# Nanobody design against an endonuclease from Prokaryotic dsDNA virus sp.

Target sequence: MSIRFENKKDLERENKAVSFFCKLYGFTFKKLGDNDVDFAIIKNNRIICYLEVKGRNRYLNDCYPLPVAIRKLLKLSDKRLNPVMLWACYDGIIFSRVELLKGEIKTGGRKPRVGSTNDIEIMAYYDKDKNLIEVKYEMQKL

Starting nanobody sequence: DVQLVESGGGLVQPGGSLRLSCAASESITDSDVLAWYRQGPGEQRELVAVIFVGGRTSYADSVKGRFTISRDNAKNMVYLLMSNLRPEDTAVYYCNRELGDPWGQGTQVTVSS

Here is the predicted structure of the unmutated complex.
């Protein structure tokens, strides 16, 4: 139950983050299939970029370095997608065009899902960097 | 096809100022998001400044307090006012709309004593 409850809160935070990102830009979005990048980002009936979102159970002031599994970055390797990576923190979002990300690659992992037997992955880690855009919630209301 | 053309670059001494301009071939409105990026010698392109829908701005830490992004919708122009320039600001500067691709040719800024 707690694992499913945490996943539901993660999904809610991710949906809030994508909605906020789209509001900043005047975009809309469409959820894509399970084997695709998470979203197509749309304005004026045109796809502007493709967006992958990852929950980050941290606040903006305490969330670095930002980990991403290389397998997720491989979904975003096609430059024709104009891909964006978005992290959903508790109090705001962090995003960058994937082509601008520069990170350290290491062996690392995330907590295994219940029933998983192989949880070690190659990870990219992104320090706070001039290419990462942070936008805190609540400031947009003004 | 919207085209964005950067201009206003040049050679300037440390501590100097420049205003970069970006002309759009079509109307820009308050619903457009406009940004400046730069690419220094041997460096990856980086975000400098962005102005979002509703006028909220964000700046790279390295330029906060020194650079100001603005727009003039009546003239279809985006500006980057750069002050207190440093040698580290040497780069080709690009304007961009709504995470667009491809990039334009940019305008060179060189800060040298």
């Amino acid at each position: 139950m707690s694992i499913r409850f945490e996943n539901k809160k993660d999904l809610e935070r991710e949906n809030k983050a994508v909605s906020f990102f789209c509001k900043l830009y005047g975009f809309t979005f469409k959820k894509l299939g399970d084997n695709d990048v998470d979203f197509a980002i749309i304005k004026n009936n045109r796809i502007i970029c493709y967006l992958e979102v990852k929950g980050r159970n941290r606040y903006l002031n305490d969330c670095y370095p930002l980990p991403v599994a290389i397998r997720k970055l491989l979904k975003l390797s096609d430059k024709r997608l104009n891909p964006v990576m978005l992290w959903a923190c508790y109090d705001g979002i962090i995003f960058s065009r994937v082509e601008l990300l520069k990170g350290e690659i290491k062996t690392g992992g995330r907590k295994p899902r219940v029933g998983s037997t192989n949880d070690i992955e190659i990870m990219a880690y992104y320090d706070k960097d001039k290419n990462l855009i942070e936008v805190k919630y609540e400031m947009q209301k003004l | 096809d919207v085209q964005l053309v950067e201009s206003g670059g040049g050679l300037v001494q440390p501590g100097g100022s420049l205003r970069l301009s970006c002309a759009a071939s079509e109307s820009i409105t308050d619903s457009d998001v406009l940004a400046w990026y730069r690419q220094g010698p041997g460096e990856q392109r980086e975000l400098v400044a962005v102005i979002f829908v509703g006028g909220r701005t964000s700046y790279a830490d390295s330029v906060k307090g020194r650079f100001t992004i603005s727009r003039d919708n009546a003239k279809n122009m985006v500006y980057l006012l750069m002050s207190n320039l440093r040698p580290e600001d040497t780069a080709v500067y690009y304007c961009n709309r709504e995470l667009g691709d491809p990039w334009g040719q940019g305008t060179q800024v060189t800060v040298s004593s």

All structures and mutation effects described here were predicted by computation, and none was measured.

Variant 1. V33W, in the nanobody's CDR1, was predicted to bind far worse than the starting design. The valine had packed against Y25 on a target helix, whereas tryptophan left the nanobody without a reliable placement. The large indole ring probably did not fit the available space.

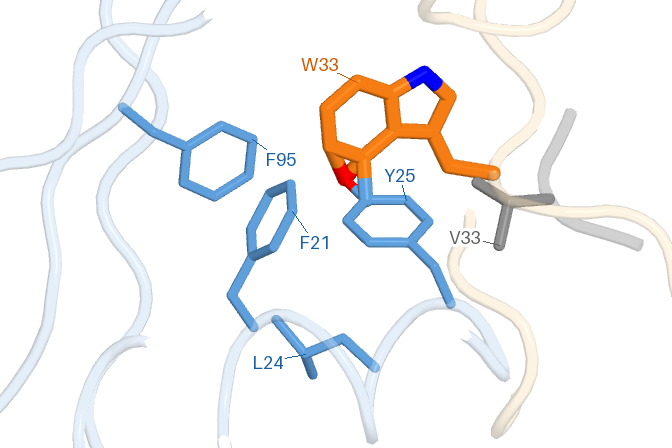
V33W near target F21, L24, Y25 and F95, with the old side chain in gray, the new one in orange and target residues in blue. Each close-up shows one of several predicted models, with close polar atoms joined by dashes; the description keeps to bonds found in a majority of the models.

Variant 2. F52L, in CDR2, was strongly disfavored by the calculation. The phenylalanine had rested on a hydrophobic patch formed by target L24, Y25, F95 and V135. Leucine gave no dependable binding geometry, suggesting that the patch needed the size or flat shape of the ring as well as its nonpolar character.

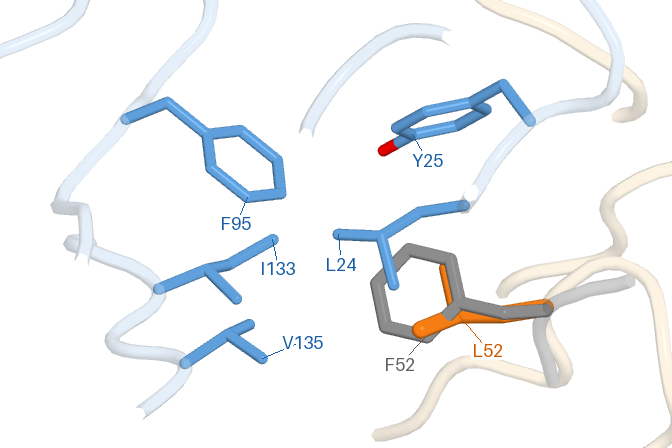
F52L beside target L24, Y25, F95, I133 and V135.

Variant 3. V53S, also in CDR2, made a poorer predicted binder. The valine had packed against target L24 and Y25 while its backbone hydrogen-bonded to that of L24. With serine the docking became uncertain. Serine can form the same backbone bond, so the loss of nonpolar packing was the likelier cause.

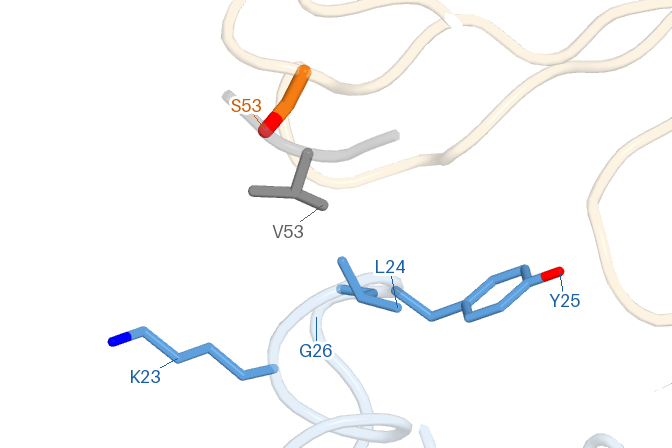
V53S overlaid on the earlier pose, with target K23, L24, Y25 and G26.

Variant 4. V33I in CDR1 together with L99D in CDR3 was predicted to destabilize the complex severely. V33 had contacted target Y25, and L99 had packed on target Y25 and R97 with a backbone hydrogen bond to N82. No clear arrangement emerged for the mutant. Crowding at 33 or a charge at the hydrophobic position 99 could have been responsible.

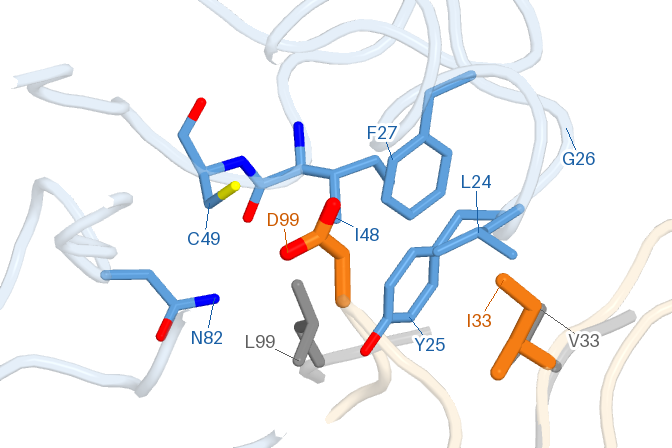
L99D and V33I overlaid on the earlier pose, with target L24, Y25, F27 and N82 among the neighbors.

Variant 5. F52H was predicted to bind worse, and the nanobody docked differently. The histidine still touched target L24 and Y25, but it traded F95 and V135 for packing on G26 and a hydrogen bond to that residue's backbone. A smaller, more polar ring seemed unable to span the original hydrophobic patch.

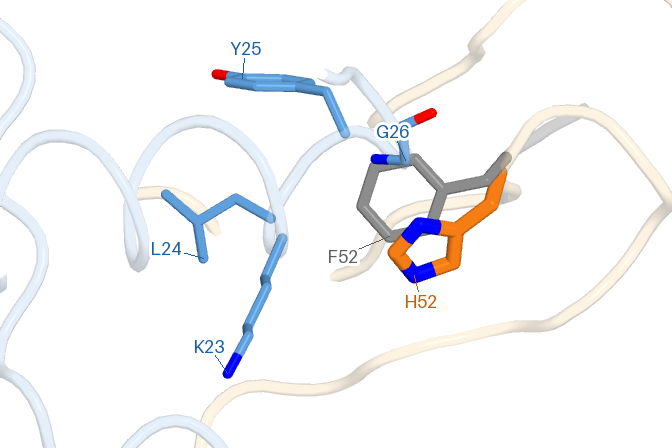
F52H with the old binder overlaid on the new pose, beside target K23, L24, Y25 and G26.

Variant 6. The calculation heavily disfavored E98I in CDR3. The glutamate had lain against target F27 and K43 and formed a salt bridge with the lysine. With isoleucine, which cannot pair with a charge, the nanobody found no settled position. An acid appeared better suited to this basic spot than a branched hydrocarbon.

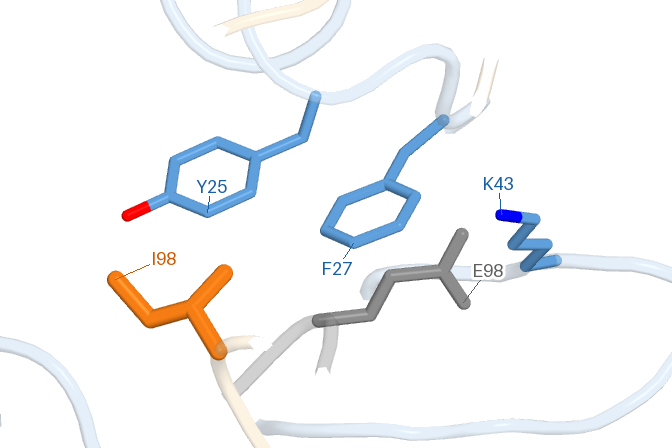
E98I near target Y25, F27 and K43.

Variant 7. L99N was a much poorer predicted binder. In place of leucine's packing on target Y25 and R97 and its backbone bond to N82, there was no reliably modelled interface. Asparagine is close to leucine in size and uncharged, so its polarity was the probable liability.

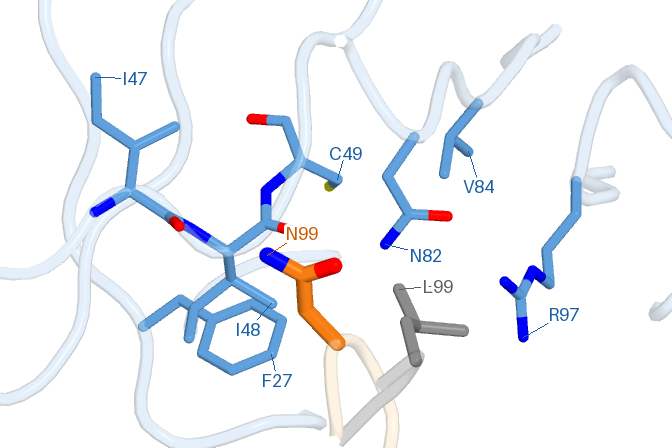
L99N overlaid on the earlier pose, with target F27, I48, N82, V84 and R97 among the neighbors.

Variant 8. L34M in CDR1 with D101P in CDR3 left predicted binding about the same. Neither residue at 34 made lasting contact with the target. The proline packed on target N82, which the aspartate had only grazed, and nanobody L99 gained contact with target F21. This extra packing brought no evident benefit, and the starting design remained the running best.

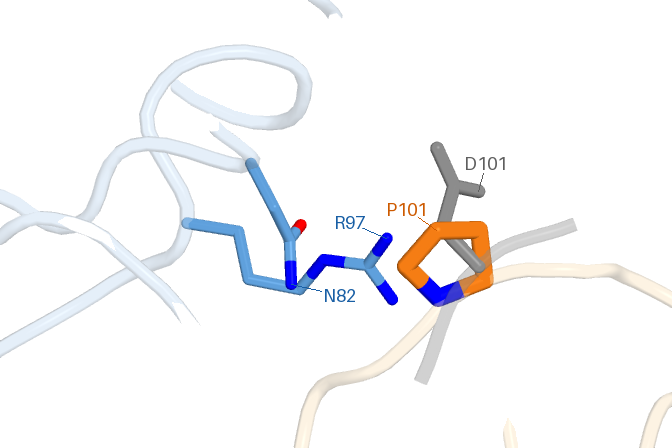
D101P beside target N82 and R97.

Variant 9. E98A was predicted to bind worse. Alanine lost the salt bridge to target K43 and the packing on F27, making no consistent contact of its own, although framework Q44 picked up target K102. As with isoleucine, removal of the acid was a plausible reason for the setback.

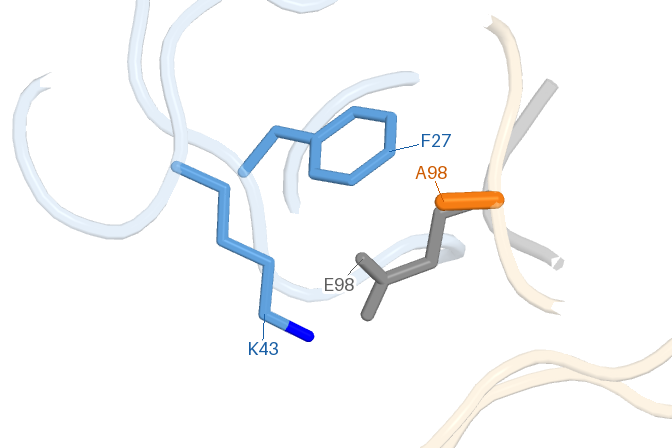
E98A with target F27 and K43.

Variant 10. S58K, in CDR2, was predicted to bind better and became the running best. The serine had scarcely reached I133 and E134 on a target strand, while the lysine hydrogen-bonded to the backbone of E134. Elsewhere, nanobody R56 gained a salt bridge to target E138, Q44 packed on target K102, and L99 on target F21. Lysine's reach probably helped secure this edge of the interface.

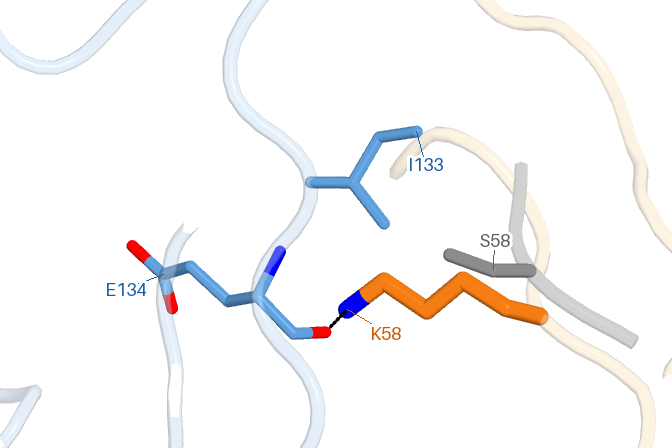
S58K beside target I133 and E134.

Variant 11. Adding V33I and F52Y to the S58K design was predicted to destabilize the complex greatly. V33 had packed on target Y25, and F52 on L24, Y25 and V135, but the double mutant could not be placed with confidence. Both mutations added bulk around target Y25, and this variant alone could not separate their effects.

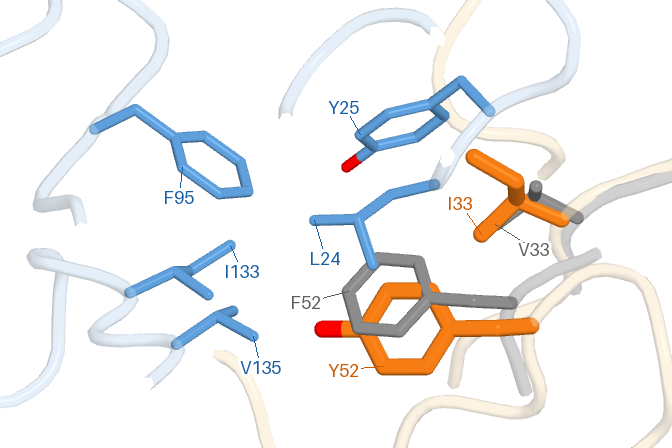
F52Y and V33I overlaid on the earlier pose, with target L24, Y25, F95, I133 and V135.

Variant 12. V53Q made a far poorer predicted binder than the running best. The nanobody shifted to another orientation, in which the glutamine only brushed target N44. Valine's packing on target L24 and Y25 and its backbone bond to L24 were gone. A long polar side chain seemed a poor match for this nonpolar surface.

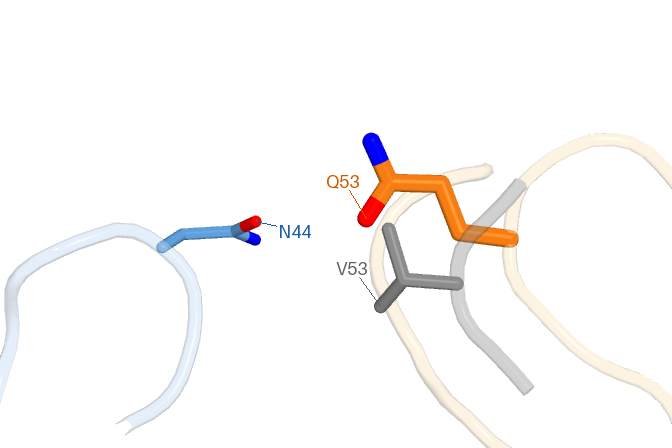
V53Q with the old binder overlaid on the new pose, near target N44.

Variant 13. V53A was also predicted to bind much worse, and no trustworthy docking was obtained. Alanine is nonpolar but lacks the branches with which valine covered target L24 and Y25. Together with serine and glutamine, it suggested that the position needed both hydrophobicity and a valine-like size.

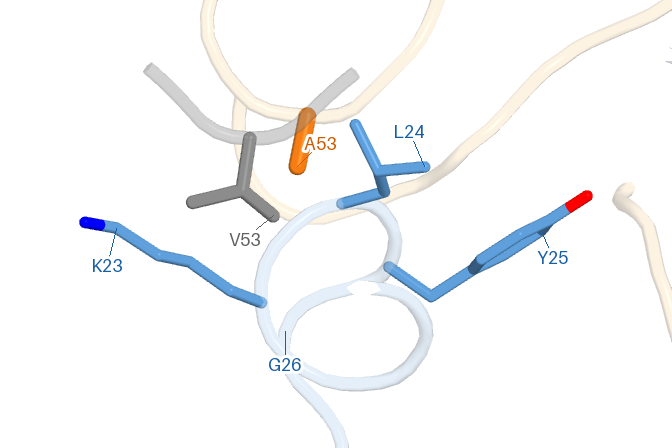
V53A near target K23, L24, Y25 and G26.

Variant 14. F52Y on its own was strongly disfavored by the calculation. Phenylalanine's packing on target L24, Y25 and V135 gave way to an ill-defined complex. The added hydroxyl may have clashed or been buried without a partner. This mutation was enough to account for the outcome of variant 11, leaving the effect of V33I unresolved.

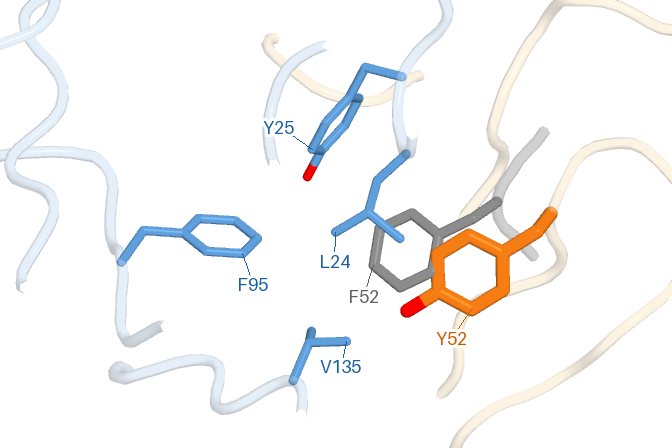
F52Y overlaid on the earlier pose, with target L24, Y25, F95 and V135.

Variant 15. G100T, in CDR3, was predicted to stabilize the complex and joined S58K in the running best. Glycine had lightly touched target I48 and N82, and threonine was just as marginal against F27 and I48, so its own contacts did not explain the gain. Restricting the loop's flexibility may have helped. Nanobody D32 took over the salt bridge to target K43 from E98, which turned toward target Y25 and R97. Nanobody L47 gained a backbone bond to target N131, R56 replaced F52 against target V135, and E43 lost its salt bridge to target K130.

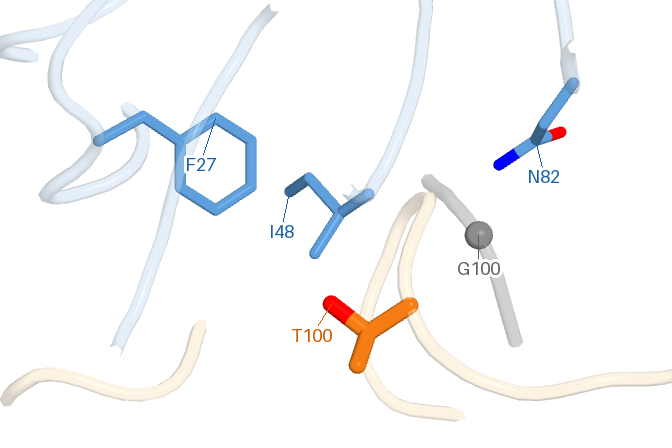
G100T with target F27, I48 and N82.

Variant 16. E98A combined with L99P was predicted to bind far worse. Alanine gave up glutamate's hydrogen bond to target Y25 and salt bridge to target R97, and only grazed F27. Proline kept Y25 and F27 but lost leucine's packing on target F21, V84 and R97 and its backbone bond to N82. Backbone bonds from P99 and D101 to target R97, and T100 packing on target C49, apparently did not compensate. Either mutation could have contributed.

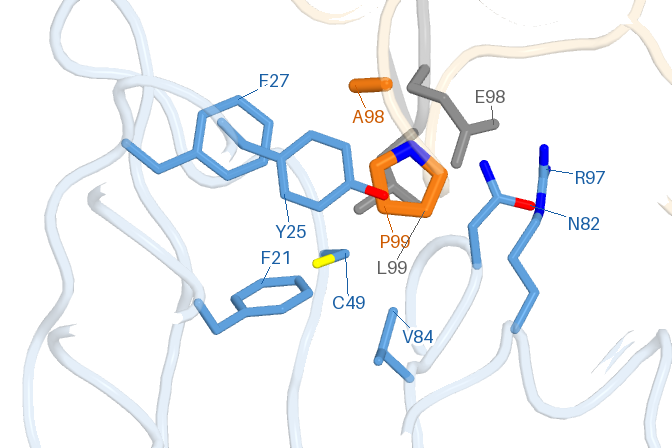
L99P and E98A with target F21, Y25, F27, N82, V84 and R97.

Variant 17. L99Y was a poorer predicted binder than the running best. Tyrosine retained leucine's packing on target F21, Y25, F27, V84 and R97 and the backbone bond to N82, and added packing on C49 and N82. Nanobody R56, however, left target V135. The local contacts did not explain the decline, though the larger ring may have fitted less comfortably.

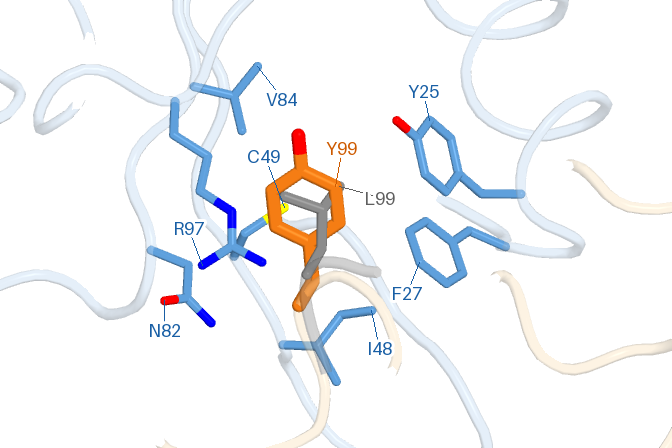
L99Y with target Y25, F27, I48, C49, N82, V84 and R97.

Variant 18. N96D with E98D, both in CDR3, was favored by the calculation and became the running best. Position 96 stayed only marginally in contact with target R97. D98 left glutamate's partners, target Y25 and R97, to pack on F27 and form a salt bridge with K43, which nanobody D32 released. Nanobody F52 regained target V135 from R56, D101 made a backbone bond to target R97, and L47 lost its bond to target N131. Extra negative charge and a shorter acid may both have suited this basic region, but neither mutation was tested alone.

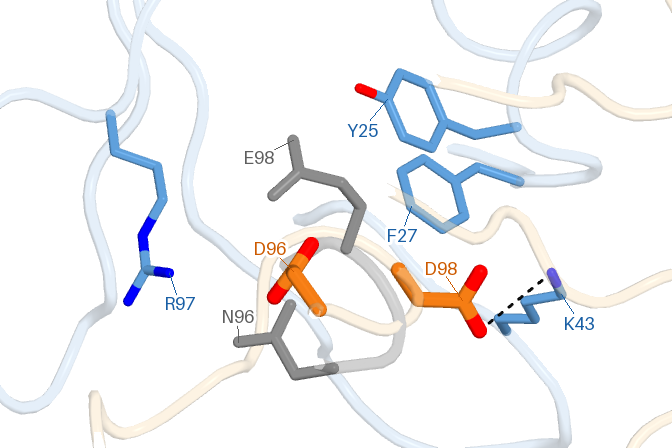
E98D and N96D with target Y25, F27, K43 and R97.

The best design overall carried S58K, N96D, E98D and G100T. It was predicted to bind far better than the starting design, and its interface was modelled with confidence.

Final nanobody sequence: DVQLVESGGGLVQPGGSLRLSCAASESITDSDVLAWYRQGPGEQRELVAVIFVGGRTKYADSVKGRFTISRDNAKNMVYLLMSNLRPEDTAVYYCDRDLTDPWGQGTQVTVSS

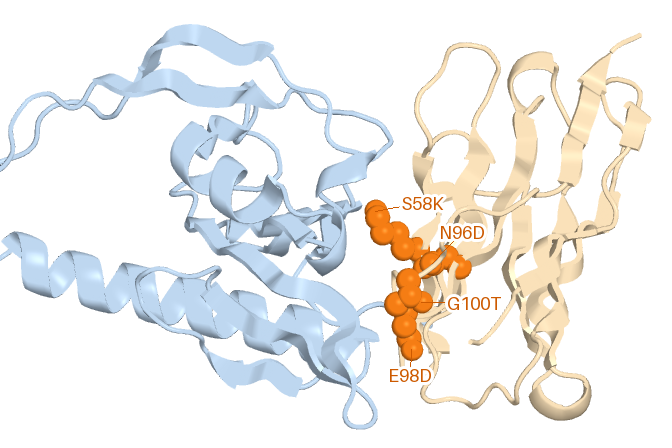
The final complex, with the target in pale blue, the nanobody in pale orange and the side chains that differ from the start as orange spheres.

The predictions favored a closely fitted hydrophobic core around target L24 and Y25, carried by nanobody V33, F52, V53 and L99. They preferred phenylalanine at 52, reaching toward target V135, valine at 53, with its backbone bonded to target L24, and leucine at 99, against target F21, Y25 and R97. At 33, valine was favored over tryptophan.

Around that core, the calculation favored an acid at 98 near target K43, a lysine at 58 reaching the backbone of target E134, and threonine over glycine at 100. The framework also contributed to the final model: E43 and E46 paired with target K130, Y37 and R45 packed on target L100, L47 on target I133, and W103 on target R97 and E99. Nanobody R97 lay close to target R46, a possible repulsion that was never probed.

The predictions argued against removing the acid at 98 and against making the core residues more polar, smaller or much bulkier. Even conservative swaps such as F52Y were disfavored, and additional contacts, as with L99Y, did not guarantee better predicted binding.